User: The target is the aminoacrylate peracid reductase RutC from Pseudomonadota.

Target sequence: MAIRTIYSPKVLVSPNPHSQATMAGNHFYTATVSLDLEGKVVGVGDIRAQTRQALTNLTHLLEAAGGTLKDVARVMIYLSDMRYFQGMNEAYREFFHGDVLPSRATVTGTFGIPELLVEFDVIAHIEND

Starting nanobody, numbered sequentially along the chain: EVQLLESGGGLVQPGGSLRLSCAASGFTGRGIYMSWVRQAPGKGPEWVSAIESKTGKTDYADSVKGRFTISRDNSKNTLYLQMNSLRAEDTAVYYCAKIVLVDGVLKLYRGQGTLVTVSS

Modelled complex:
Amino acid sequence: MAIRTIYSPKVLVSPNPHSQATMAGNHFYTATVSLDLEGKVVGVGDIRAQTRQALTNLTHLLEAAGGTLKDVARVMIYLSDMRYFQGMNEAYREFFHGDVLPSRATVTGTFGIPELLVEFDVIAHIEND
Amino acid sequence: EVQLLESGGGLVQPGGSLRLSCAASGFTGRGIYMSWVRQAPGKGPEWVSAIESKTGKTDYADSVKGRFTISRDNSKNTLYLQMNSLRAEDTAVYYCAKIVLVDGVLKLYRGQGTLVTVSS
């Protein structure tokens, strides 16, 4: 099973040694945060804005792989502090709605960029026809 | 030496047109995308348009769809942006960008930009 790199011109290209996203067969893997094309945090101090930006970045990467948010099977959510849980959920519902939602877990973590409040670690299943 | 050299910017009245060019040279690795990104004064960068290197497939931001056209001439390694029906909100520095794959790593290159001012 060959692994291929997914790239979108709408999402930051990191100088660090990782892809924006990858595909292995029909399985799509990525993690997204609230960074713009310059690598600056969008919505400093604003969990709803950061959630919207991170999930918009996810939408762009899914599009580049031929998928949509409906293809997302699993979301692991990292918050800088659990006080952000409700605000994250409110913005998250703008992106994930309908009959089948991805399975999910939410935990706390410390980010290398201190202004980041949330990260979405995502697995999707995208059929290739 | 890797270079991206933008040209064609200037002052234009609302409703007018400009054509931007971006000459690319010295690149190694496999090209993935070429794109236009703009940055208005005091604002963050906004993606405008891209063309996929392998397929020639194009895409546009909603704010410019129907008014701007991205194209390329592979024989000259040149990217173009035809901008029609220009509006004051299109005022920005326009950057040409190229994404290449080198040894499994994506690298982004961006030129110095060309200023477009839309003002009556």

All structures and binding outcomes here are computed rather than measured. In the first trial, what does D59Y do?

Reply: D59Y is predicted to weaken binding greatly. Asp59, in the binder's CDR2, forms a salt bridge with target Lys10, although it also lies near the like-charged target Glu63. Tyrosine removes the charge and adds bulk, and the variant cannot be placed reliably on the target. The starting sequence remains the working design.

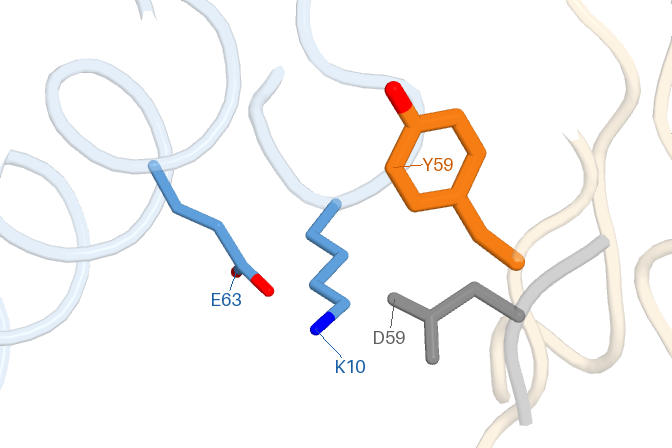
D59Y, with the old side chain in gray, the new one in orange, and target Lys10 and Glu63 in blue. Here and below, any dashes link polar atoms that lie close in one sampled model; the text follows the consensus of the predictions, so the two can differ.

User: What about L106R, in CDR3?

Reply: It comes out behind in the prediction. The binder's Leu106 rests against target Tyr7 and Gln20, whereas the arginine variant has no dependable docked structure. A long, charged side chain probably suits this spot less well than a compact hydrophobic one.

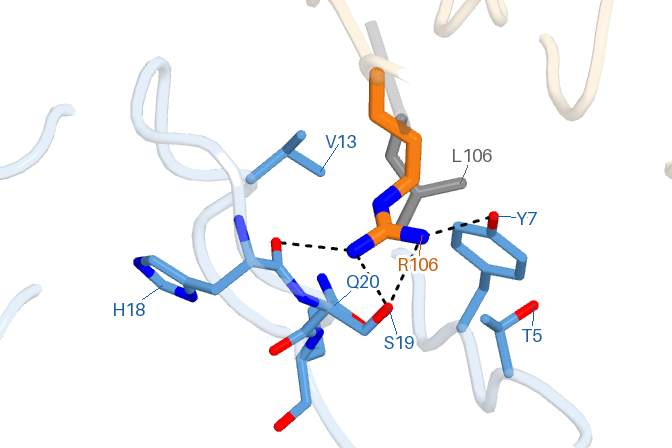
L106R among target Thr5, Tyr7, Val13, His18, Ser19 and Gln20.

User: How does A50V fare?

Reply: A50V is predicted to be deleterious. Ala50, in CDR2, sits against target Pro9. With valine, the binder's placement becomes uncertain, which suggests there is room here for a methyl group but little for a branched side chain.

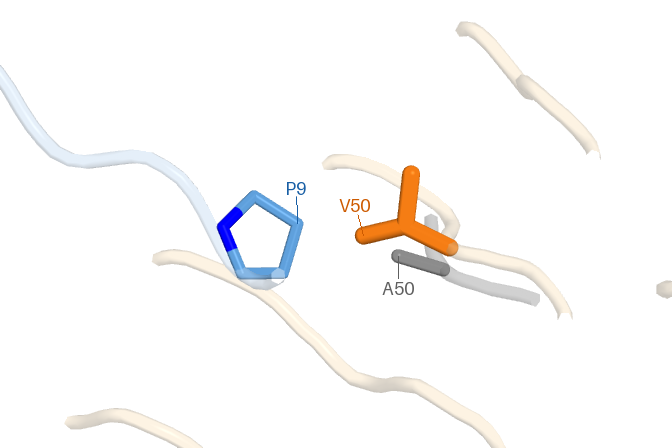
A50V beside target Pro9.

User: And K107P?

Reply: That variant is a far poorer predicted binder. Lys107 in CDR3 only grazes target Val13, so there is little direct contact to lose, yet no clear binding arrangement emerges with proline. Proline restricts the backbone and lacks an amide hydrogen, so it may distort the stretch that presents the binder's Leu106 and Leu108 to the target.

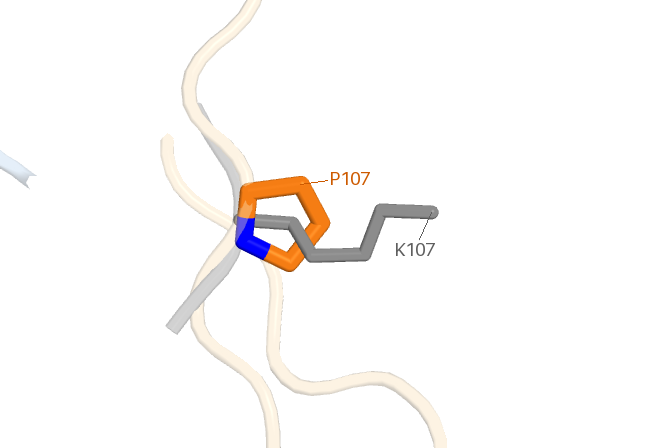
K107P, with no target residue near enough to be drawn.

User: What happens with R30M, in CDR1?

Reply: R30M is predicted to be neutral. Neither arginine nor methionine keeps a lasting contact with the target, which may be why removing the charge matters so little. The working design retains Arg30.

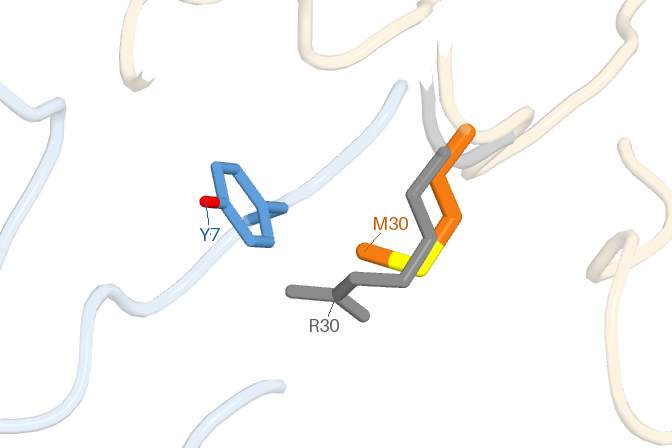
R30M, shown with target Tyr7.

User: What does D59N do?

Reply: It comes out far behind in the prediction. Asparagine is nearly the size of aspartate but cannot form the salt bridge with target Lys10, and the modelled complex is unreliable. Since shape hardly changes, this mutation points to the negative charge as the important feature of binder position 59.

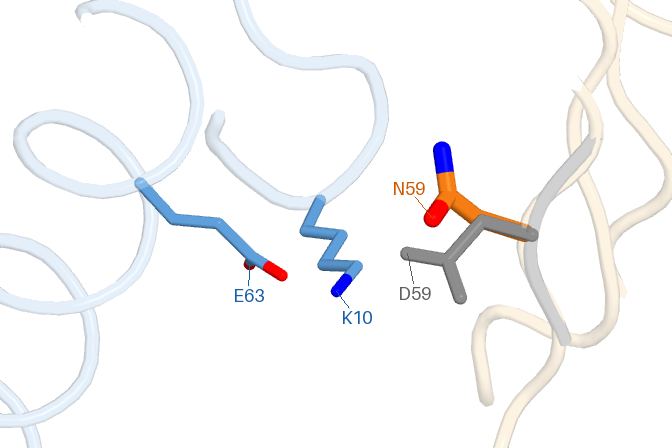
D59N laid onto the working design's pose, with target Lys10 and Glu63.

User: How about Y33L?

Reply: Y33L is predicted to be strongly deleterious. The binder's Tyr33, in CDR1, lies against target Tyr7 and Pro9, while the leucine variant finds no convincing fit. Aromatic faces pair well with both tyrosine and proline rings, so hydrophobicity alone may not be enough here.

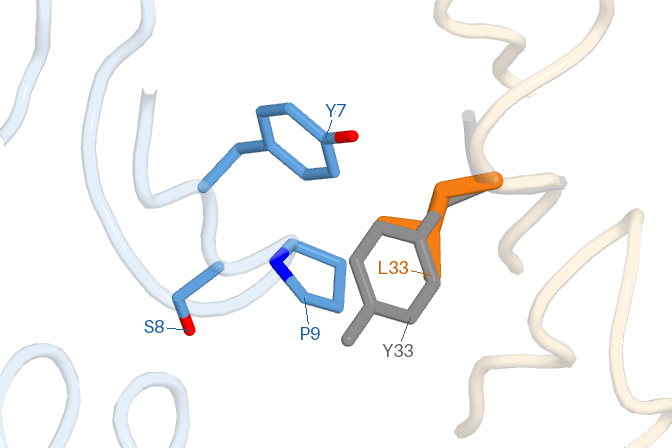
Y33L superimposed on the working design's pose, with target Tyr7, Ser8 and Pro9.

User: And Y33V, at the same position?

Reply: This is also predicted to weaken binding greatly, and its contacts cannot be assigned with confidence. Valine is shorter than leucine and likewise has no ring, so it probably cannot span target Tyr7 and Pro9 as tyrosine does.

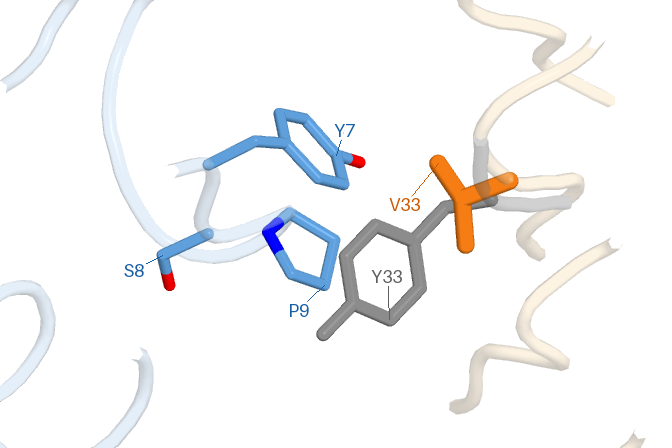
Y33V facing target Tyr7, Ser8 and Pro9.

User: What is the result for V105Q?

Reply: V105Q is predicted to strengthen binding greatly. Val105, in CDR3, has no persistent contact with the target, but glutamine makes a hydrogen bond to the backbone of target Pro15. Its longer side chain ends in an amide, which plausibly reaches a polar partner that valine cannot use. This variant becomes the working design.

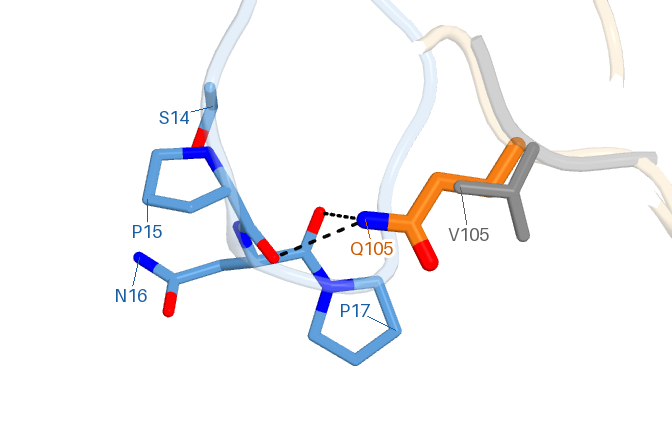
V105Q alongside target Ser14, Pro15, Asn16 and Pro17.

User: With Gln105 in place, what does Y33D do?

Reply: It comes out far behind the working design in the prediction. Asp33 still touches target Tyr7 and forms a hydrogen bond with it, but no longer covers target Pro9. The binder's Ile99 also leaves Pro9 and picks up Tyr7, its Leu106 loses target Gln20, and its Arg110 loses a salt bridge with target Glu38. The new hydrogen bond apparently cannot make up for the missing ring and these wider shifts.

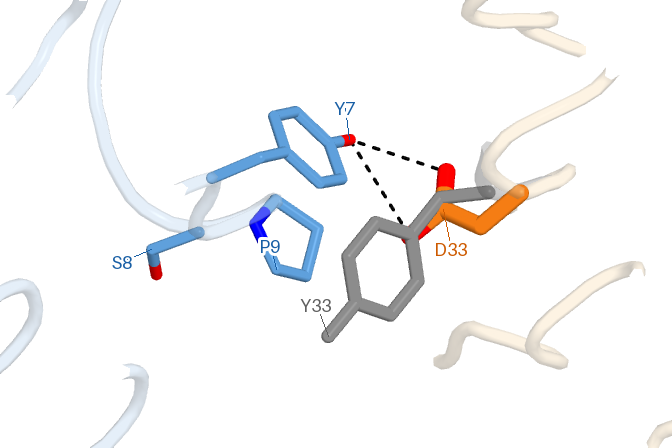
Y33D near target Tyr7, Ser8 and Pro9.

User: How does Y33V behave in this background?

Reply: It is again a far poorer predicted binder. With the ring that met target Tyr7 and Pro9 removed, no trustworthy complex emerges. Gln105 does not appear to compensate for that loss.

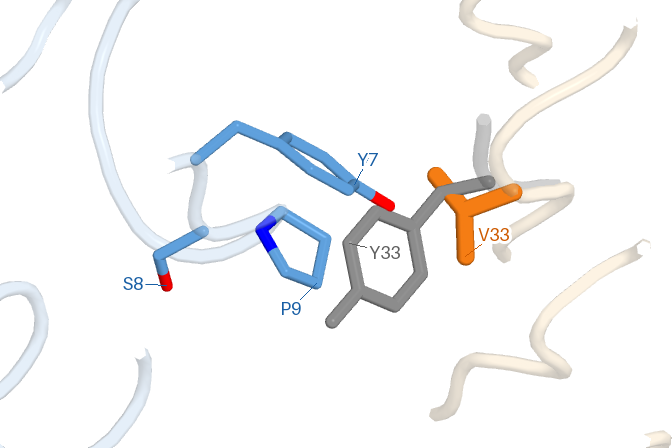
Y33V in the Gln105 background, with target Tyr7, Ser8 and Pro9.

User: What about K107T?

Reply: K107T is predicted to weaken binding. Threonine, like lysine, only brushes target Val13. Elsewhere, the binder's Asp59 comes near target Glu63, a like-charge pairing seen at the start but absent from the working design. That might contribute, but the contacts do not clearly explain the result. Lys107 stays.

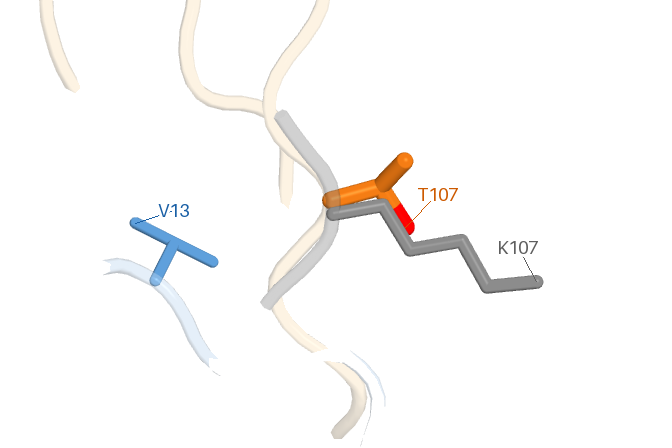
K107T next to target Val13.

User: And A50T?

Reply: The prediction puts it behind. Thr50 still meets target Pro9, and the binder's Gln39 gains a hydrogen bond to target Glu38. However, binder Ile99 loses its packing with target Pro9 and Val13, and binder Leu106 parts from target Gln20. Threonine is branched like valine, so both mutations fit the idea that extra bulk here disturbs how the binder sits.

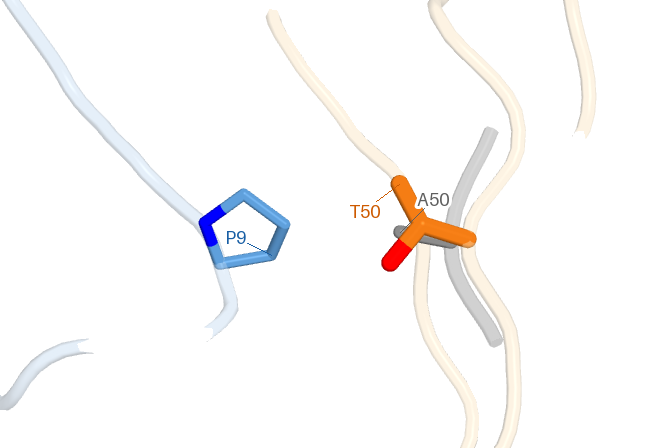
A50T, shown with target Pro9.

User: What does D59W give?

Reply: It gives a much poorer predicted binder. Tryptophan cannot keep the salt bridge to target Lys10, and how the variant would dock is unclear. Its size may add to the problem, but lost charge is what it shares with tyrosine and asparagine at this position.

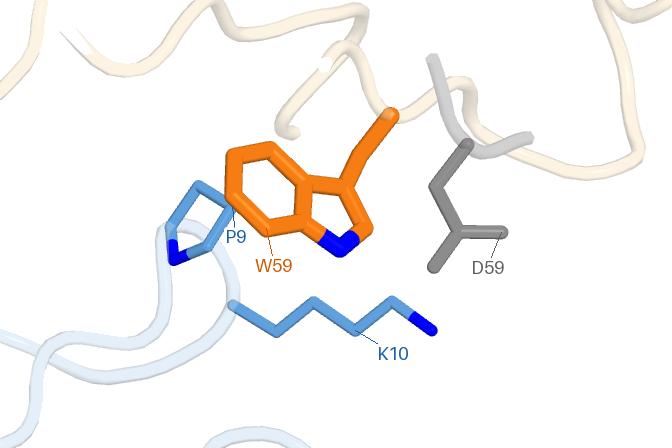
D59W beside target Pro9 and Lys10.

User: How does I99M, in CDR3, fare?

Reply: I99M is predicted to be beneficial. Ile99 contacts target Pro9 and Val13, whereas methionine lies against target Tyr7, and the binder's Leu106 now reaches Val13. A flexible, unbranched side chain may let this hydrophobic cluster settle more comfortably. The gain comes even though binder Gln105 loses its hydrogen bond to target Pro15 and binder Asp59 approaches target Glu63. Met99 joins Gln105 in the working design.

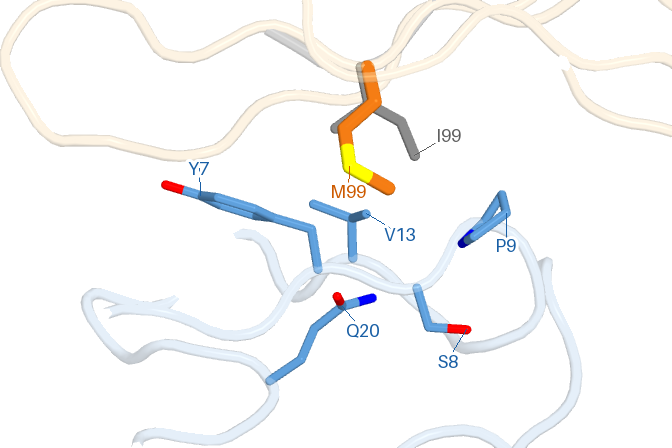
I99M among target Tyr7, Ser8, Pro9, Val13 and Gln20.

User: What happens with I32Y?

Reply: I32Y is predicted to be deleterious. Ile32, in CDR1, leans on target Tyr7. Tyrosine keeps that contact and adds a hydrogen bond to the same residue, while binder Gln105 regains its bond to the backbone of target Pro15. These contacts look favorable and do not explain the outcome. The working design keeps Ile32.

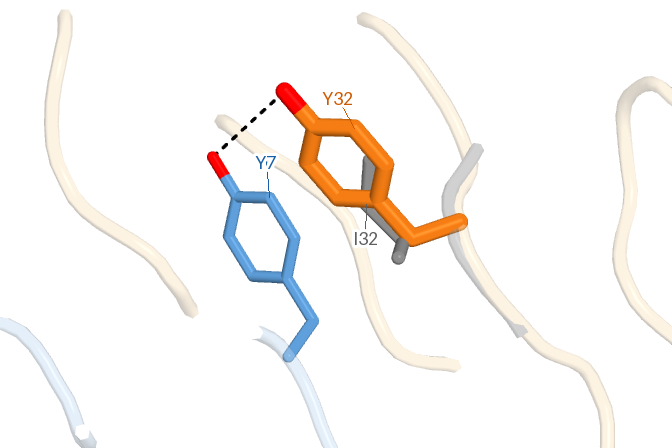
I32Y next to target Tyr7.

User: And Y33F?

Reply: Y33F comes out ahead in the prediction. Phenylalanine lies against target Tyr7 and Pro9 just as tyrosine does, and lacks only the hydroxyl. Taken with leucine, valine and aspartate, this suggests that the aromatic ring is what matters. The hydroxyl may cost energy to remove from water without finding a good partner, though the unchanged contacts cannot confirm that. Phe33 is carried into the working design.

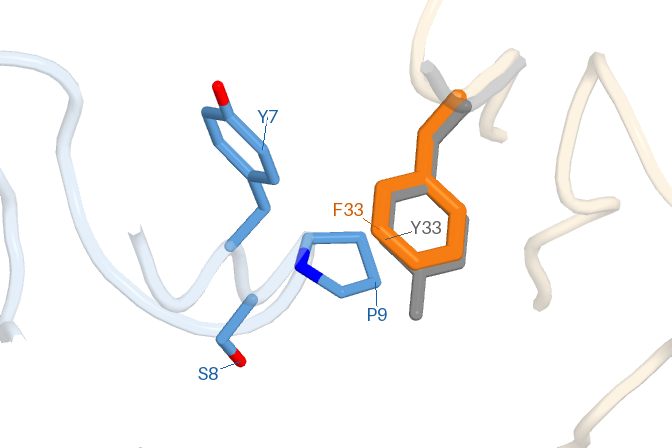
Y33F facing target Tyr7, Ser8 and Pro9.

User: Which design ranks highest overall?

Reply: The one combining Y33F, I99M and V105Q. It is a far better predicted binder than the starting nanobody, and its interface is modelled with confidence.

Final sequence: EVQLLESGGGLVQPGGSLRLSCAASGFTGRGIFMSWVRQAPGKGPEWVSAIESKTGKTDYADSVKGRFTISRDNSKNTLYLQMNSLRAEDTAVYYCAKMVLVDGQLKLYRGQGTLVTVSS

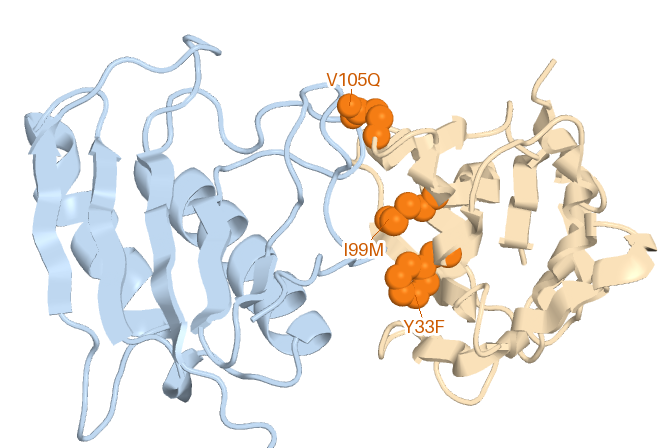
The whole final complex, with the target in pale blue, the binder in pale orange, and the side chains that differ from the start as orange spheres.

User: What does this target want from a binder?

Reply: The predictions favor a hydrophobic surface fitted around the target loop residues Tyr7, Pro9 and Val13. On the binder, that means an aromatic ring at position 33, preferably phenylalanine, a small alanine at 50, and methionine over isoleucine at 99. Binder Ile32 meets target Tyr7, Leu106 covers target Tyr7, Val13 and Gln20, and Leu108 adds to the packing at Val13.

Among polar contacts, they favor aspartate at binder position 59, paired with target Lys10 despite the nearby Glu63. They also favor glutamine at 105, within reach of the target backbone. In the final design it bonds to the backbone of target Asn16 instead of Pro15, so its exact partner seems adaptable.

The binder's framework takes part too. Trp47 lies against target Pro9 and Lys10, Val37 against target Leu37, and Pro45 against target Asp36, Leu37 and Glu38, while Arg110 forms a salt bridge with that same Glu38. No trial varies these positions, so their preferences remain open.

The predictions disfavor removing the binder's charge at 59 or its ring at 33, branched side chains at 50, arginine at 106, tyrosine at 32, and threonine or especially proline at 107. An added hydrogen bond does not by itself ensure a better predicted binder, so it should be weighed alongside the packing around it.